Mutational analysis of a minibinder against a BrnT family toxin

A loop tryptophan marked the site on the target, a BrnT family toxin, where most of the other residues lay in strands. In the starting design, an 88-residue minibinder, a tyrosine from the first helix rested against it. All structures and effects on binding were computed by a predictive model, and none was measured.

Target sequence: MAKRTKVQWGNETVDGLDLDFRTLREEWNEYETEDGSRIRVKLVVSEIIRTDRFDHQTDQPIYVVRSGNIVVVKAPDEIKEELRRRASGQ

Starting binder sequence: MVKLEGQNSFLNVADLDLTEEQYEEVIELYREVNKELYKKIVGIWDRVEIEGKFYKDKKTGEYKMDMTMTLIKGDKVETFKLIKKMKN

Backbone model:
């Protein structure tokens, strides 16, 4: 159920609708680095707000999308051991 | 010039051997925490930064999501901290 809300857009507070949404696709991106670490990143959207403003250049209403990344790192044991030792001042 | 999506949020998750179901719980909790933090924003800011960690507390054995939001406008800085537990 959409809710009326206020959100910052540029240097002003504008009115809009905090829209309900459902996830159609949201997968992990996975990377392996040259040091053998595995990195997983997932973009998570928390809010989608349709403002009452219209952007004539893109010919669409202005939406504010609030999102963030979840990052998981798995480093090789030998790297973790070496850096743990340095942090201990050995 | 102002950008619609210039707000940063990120979460570092410790290497905890979580199950798929537990990762889904982390994602939902992260979504809830972001929503709660954004509700605390009052006024106009140049920059909003949200960052945190998800880890197992060594003293209690509990999984925790420890998040910090920093609001920046010129020299003005405000900080909000939010910690949530997740069942393990």
């Amino acid at each position: 159920m959409a809710k009326r809300t206020k959100v910052q857009w540029g240097n002003e507070t504008v009115d809009g609708l905090d829209l309900d949404f459902r996830t159609l696709r949201e997968e992990w991106n996975e990377y392996e680095t040259e040091d053998g670490s595995r990195i997983r990143v997932k973009l998570v959207v928390s809010e989608i707000i349709r403002t009452d403003r219209f952007d004539h250049q893109t010919d669409q209403p202005i939406y504010v999308v609030r999102s963030g990344n979840i990052v998981v790192v798995k480093a090789p044991d030998e790297i973790k051991e070496e850096l743990r030792r340095r942090a201990s001042g050995q | 010039m102002v950008k619609l999506e210039g707000q940063n949020s990120f979460l570092n998750v410790a290497d905890l051997d979580l199950t798929e179901e537990q990762y889904e719980e982390v994602i939902e909790l992260y979504r809830e925490v972001n929503k709660e933090l954004y509700k605390k924003i009052v006024g106009i800011w140049d920059r909003v930064e949200i960052e945190g960690k998800f880890y197992k507390d060594k003293k209690t054995g509990e999984y925790k999501m420890d998040m910090t939001m920093t609001l920046i406008k010129g020299d003005k800085v405000e900080t909000f901290k939010l910690i949530k537990k997740m069942k393990n």

The first candidate carried E5V, at a glutamate in the binder's first strand that had no stable target contact. It was predicted to bind worse. The model could not place it reliably, so contacts offered no explanation.

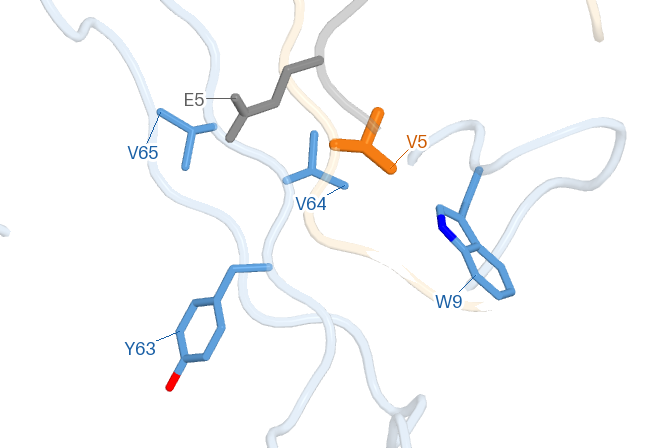
E5V near target W9, Y63, V64 and V65, with the old side chain gray, the new one orange and target residues blue. In every panel, a dashed line is a polar contact in that particular model; some don't hold up in repeat predictions, and the text doesn't count them.

L4Q+L11M+Y38W altered binder L4, which had no lasting contact, L11, which paired its backbone with target N69 and V71 and lay against I70, and Y38, which rested on target R66. Predicted binding was essentially unchanged. M11 and W38 kept those contacts, suggesting tolerance of similar side chains, and binder D15 gained a salt bridge to target K80.

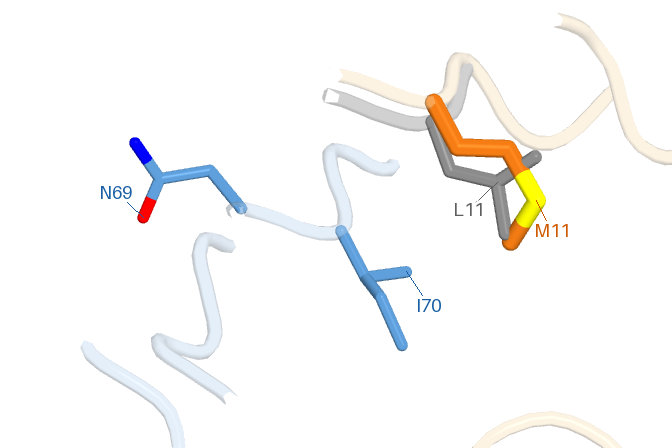
L11M beside target N69 and I70.

E5D shortened the unengaged first-strand glutamate while keeping its charge. The candidate was predicted to bind about as well as the incumbent, the best design so far. Backbone hydrogen bonds appeared from D5 to target V65 and from binder M1 to target P61 and Y63, without evident benefit.

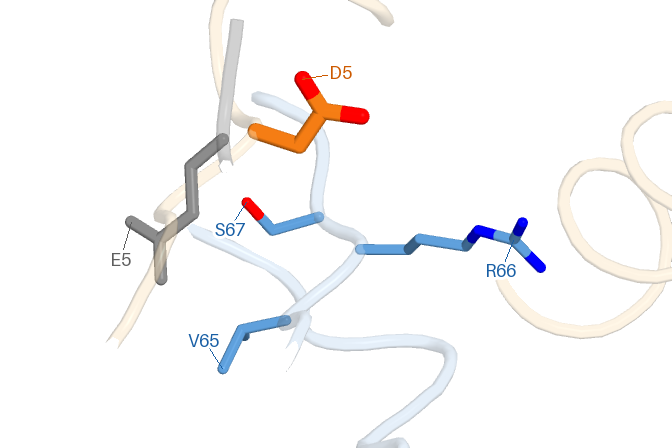
E5D with target V65, R66 and S67.

I44V trimmed a binder loop residue that touched target Q8, N11, E12 and T13. It was predicted to leave binding about the same. Valine lost only T13, a contact that therefore seemed dispensable.

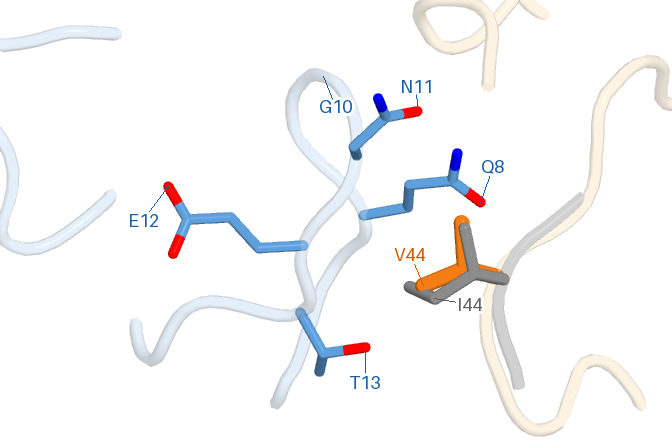
I44V among target Q8, N11, E12 and T13.

L11I changed the second-strand leucine that lay against target I70 and paired with N69 and V71. Predicted binding held level. Isoleucine preserved these interactions, as might be expected of a strand-favoring hydrophobic residue, while binder M1 reached target D55, Q60 and P61.

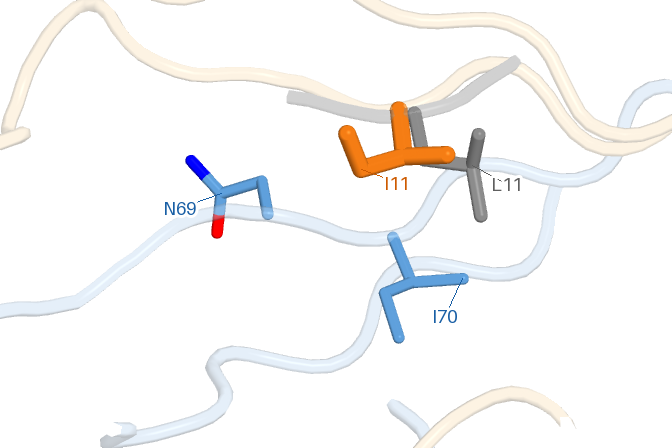
L11I next to target N69 and I70.

Y30L removed an aromatic ring in the binder's first helix that covered target V44, G68 and I70. The mutation was predicted to impair binding, and no dependable complex emerged. Because glycine has no side chain, the surface around G68 may need a broad ring to fill it.

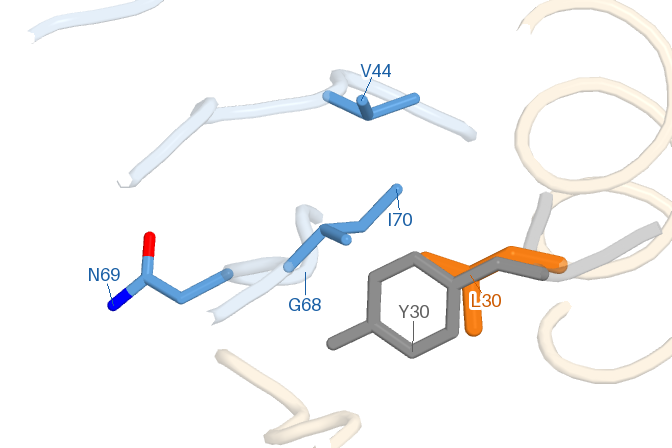
Y30L facing target V44, G68, N69 and I70.

I44P put proline at the loop position touching target Q8, N11, E12 and T13. The predicted effect was neutral. Proline retained only Q8, suggesting that this side chain mattered little, although new backbone bonds from binder M1 to target Q60, P61 and Y63 could have compensated.

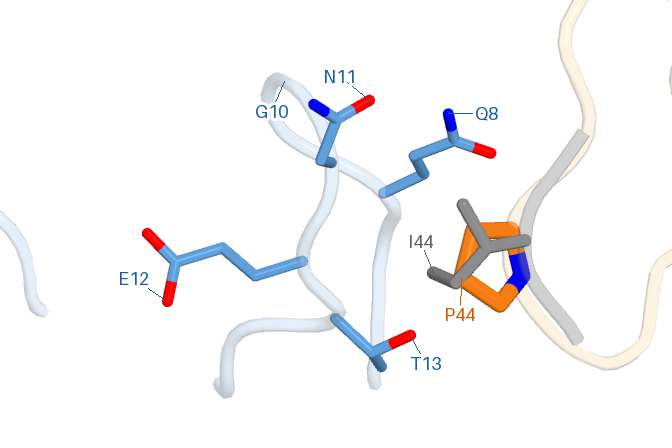
I44P with target Q8, N11, E12 and T13.

L4M replaced a first-strand leucine that lacked a persistent partner on the target. The candidate was predicted to bind much like the incumbent. Methionine found no partner either.

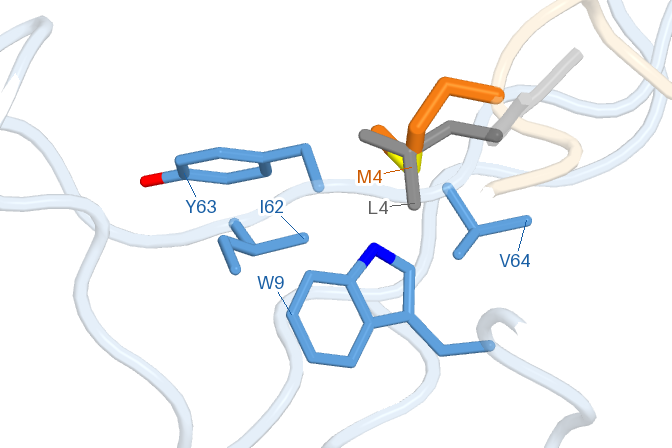
L4M near target W9, I62, Y63 and V64.

V2I enlarged another unengaged residue in that strand. No real change in binding was predicted. Isoleucine only grazed target V65, probably too lightly to matter.

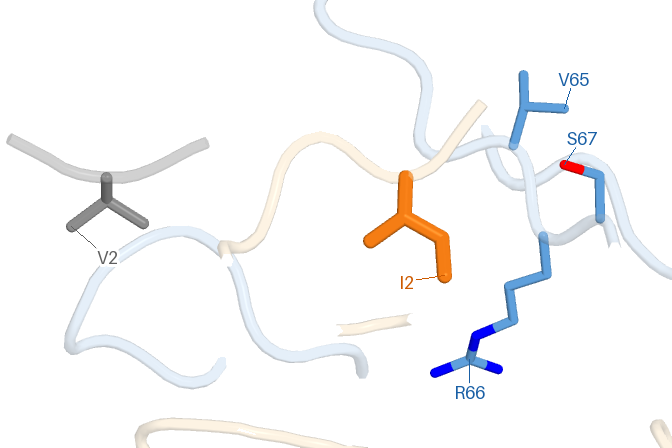
V2I near target V65, R66 and S67, with the old binder superposed on the new pose.

I27T+I44V+L82I changed binder I27, a helix residue lying against target K42, V44 and I70, together with binder I44, on target Q8, N11, E12 and T13, and binder L82, which had no stable contact. The candidate was predicted to bind far better and became the incumbent. T27 hydrogen-bonded to target K42 while still touching K42 and V44, the new loop valine lost target T13, and I82 stayed unengaged. Binder M1 also met target D55, P61 and Y63. A hydroxyl plausibly suited the lysine better than a hydrocarbon did, and I44V alone had been neutral, but the individual contributions were not isolated.

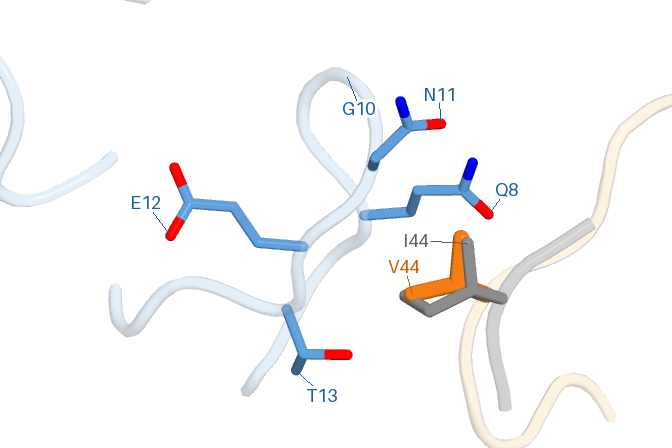
I44V beside target Q8, N11, E12 and T13.

K3Y replaced a lysine that leaned on target W9 and paired with the backbone of Y63 and V65. Predicted binding stayed comparable. Tyrosine kept these contacts, so the positive charge appeared unnecessary, though binder E5 no longer rested on target R66.

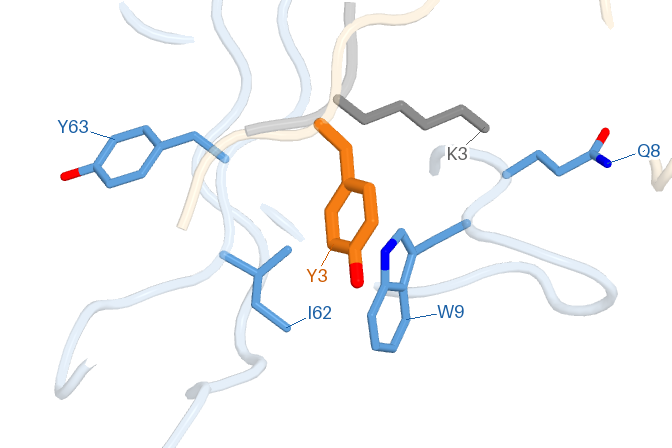
K3Y with target Q8, W9, I62 and Y63.

M1Y+T27I+R31L altered the binder's N-terminus and helix. M1 had touched target D55 and made backbone bonds to T58, Q60, P61 and Y63, and T27 had hydrogen-bonded to target K42. R31 had formed a salt bridge with target E26, bonded to the V45 backbone and lain across V44 and S46. The combination was predicted to impair binding severely. Y1 disengaged, I27 and L31 made only packing contacts, and salt bridges from binder E20 and E24 to target R40 and K42, respectively, disappeared. The loss of polar interactions was a likely cause, though no single mutation could be blamed.

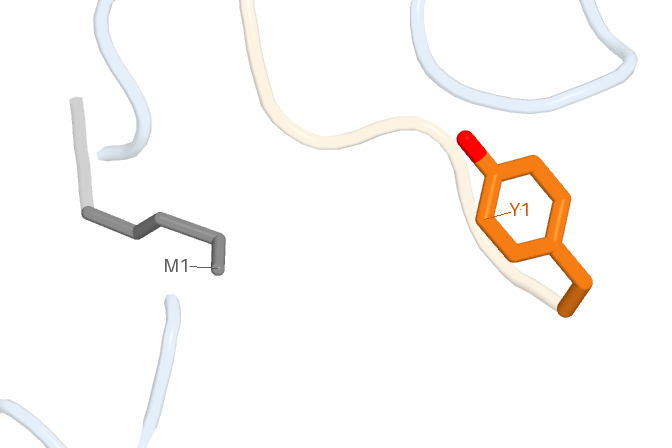
M1Y, with the old binder superposed on the new pose and no target residue near enough to draw.

F10V substituted a second-strand phenylalanine that rested on target N69. It was predicted to improve binding and was carried forward. Valine touched target V71 instead, and backbone hydrogen bonds formed from binder E5 to target S67 and from binder Q7 and S9 to target N69. The smaller, beta-branched side chain may have let the chains settle closer together.

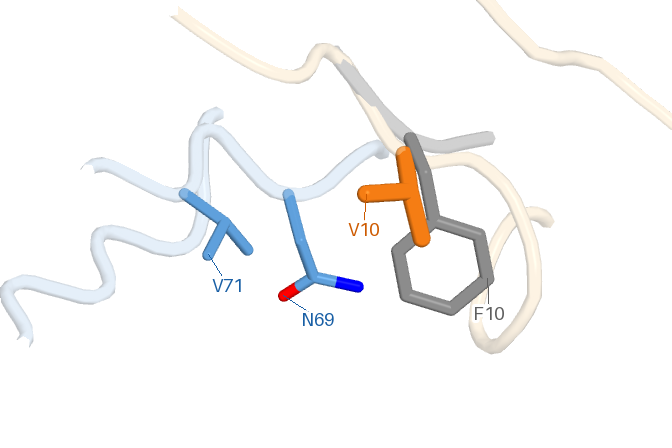
F10V alongside target N69 and V71.

L11R+E20R+Y38V changed the leucine engaging target N69, I70 and V71, the glutamate bridged to target R40, and the tyrosine that lay on target R66 and bonded to the S67 backbone. The candidate was predicted to bind far worse and yielded no trustworthy placement. A charge beside hydrophobic I70, repulsion from R40 and loss of the tyrosine's reach could each have contributed.

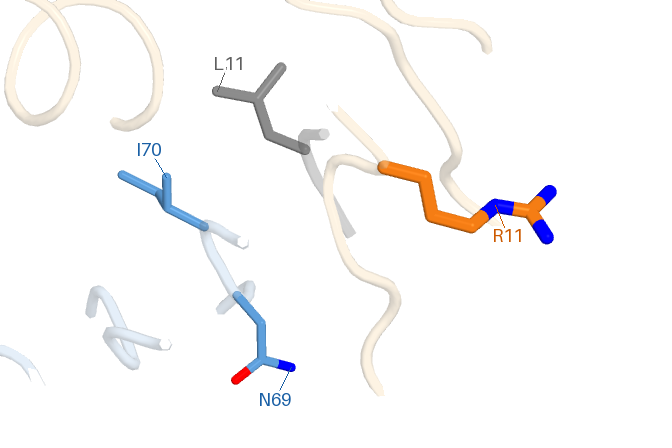
L11R near target N69 and I70, with the candidate superposed on the earlier design's pose.

K3E+E5A+T27I involved binder K3, on target W9, Y63 and V65, and T27, hydrogen-bonded to target K42. Binder E5 by now touched target V64, formed a salt bridge with R66 and paired with V65 and S67. These mutations were predicted to impair binding greatly. E3 touched target W9 and G10 but lost its backbone pairing, A5 disengaged, I27 lacked the hydrogen bond, and binder M1 left target W9, D55 and P61. The first strand seemed to have peeled away, an effect that could not be separated from the helix change.

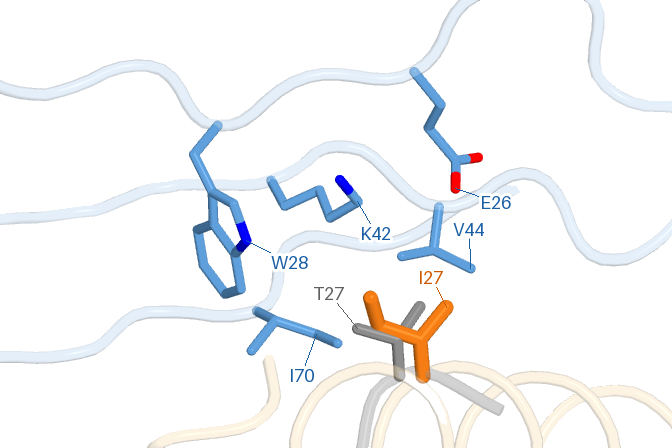
T27I among target E26, W28, K42, V44 and I70.

N34L replaced a helix asparagine that hydrogen-bonded to the backbone of target S67. The candidate was predicted to bind better and became the incumbent. Leucine gave up that bond and settled against target S46. Nonpolar packing here may have been worth more than a bond from an amide that had to shed water.

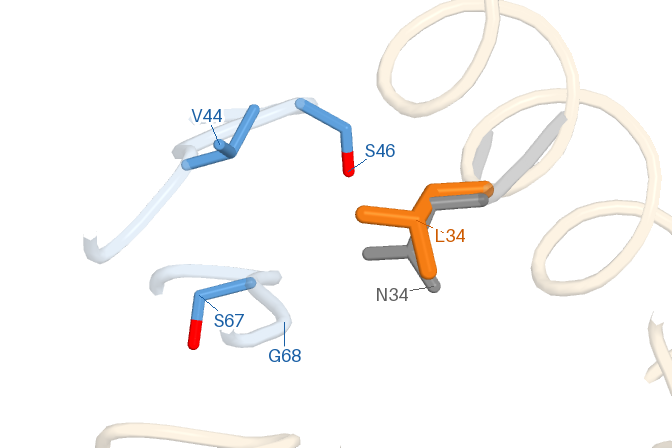
N34L facing target V44, S46, S67 and G68.

L34M exchanged that leucine on target S46 for a flexible, unbranched side chain. It was predicted to impair binding. Methionine merely brushed target S46, S67 and G68, and hydrogen bonds from binder S9 to target N69 and from binder Y38 to target S67 were lost. Shape therefore appeared to matter beyond hydrophobicity.

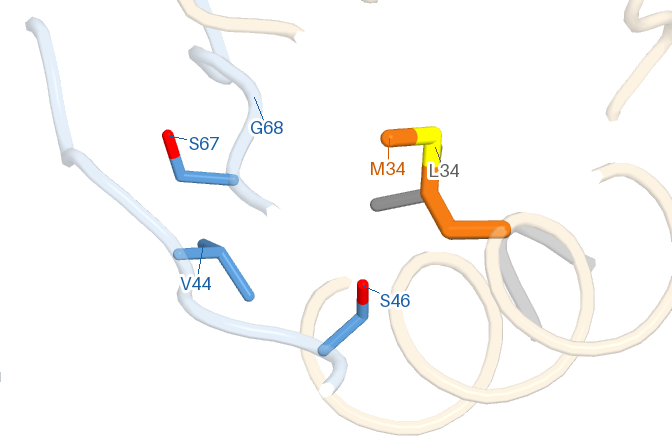
L34M with target V44, S46, S67 and G68.

V44I restored the binder's original loop residue where valine touched target Q8, N11 and E12. Predicted binding was about equal. Isoleucine regained target T13, again suggesting that this contact added little.

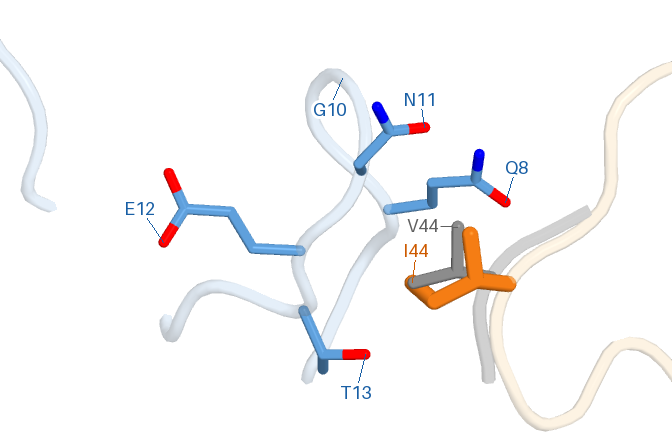
V44I near target Q8, N11, E12 and T13.

The best design overall carried F10V+I27T+N34L+I44V+L82I. It was predicted to bind far better than the starting design, with a confidently modelled interface.

Final binder sequence: MVKLEGQNSVLNVADLDLTEEQYEEVTELYREVLKELYKKIVGVWDRVEIEGKFYKDKKTGEYKMDMTMTLIKGDKVETFKIIKKMKN

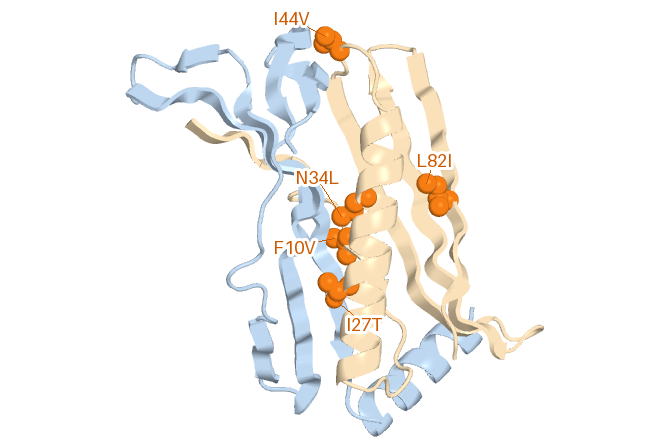
The whole final complex, with the target pale blue, the binder pale orange and side chains that differ from the start as orange spheres.

Overall, the predictions favored a binder that paired its backbone along the target from P61 to V71, through binder M1, K3, E5, S9, L11 and V13. Within this stretch they favored valine over phenylalanine at position 10, a hydrophobic residue at 11 against target I70, and an acidic residue at 5 near target R66. On the binder helix, the preferred set was threonine at 27 for target K42, tyrosine at 30 over target G68, leucine at 34 on target S46 and an aromatic residue at 38 on target R66, with binder E20 and R31 complementing target R40 and E26. Support for positions 1, 3, 11, 20, 27, 31 and 38 came partly or wholly from combined mutations, and binder Y23, on target W28, was never varied.

Binder positions 2, 4 and 44 tolerated the substitutions tried. The predictions disfavored valine at 5, leucine at 30 and methionine in place of leucine at 34, as well as combinations that reversed interface charges, removed the helix's polar contacts or loosened the strand pairing.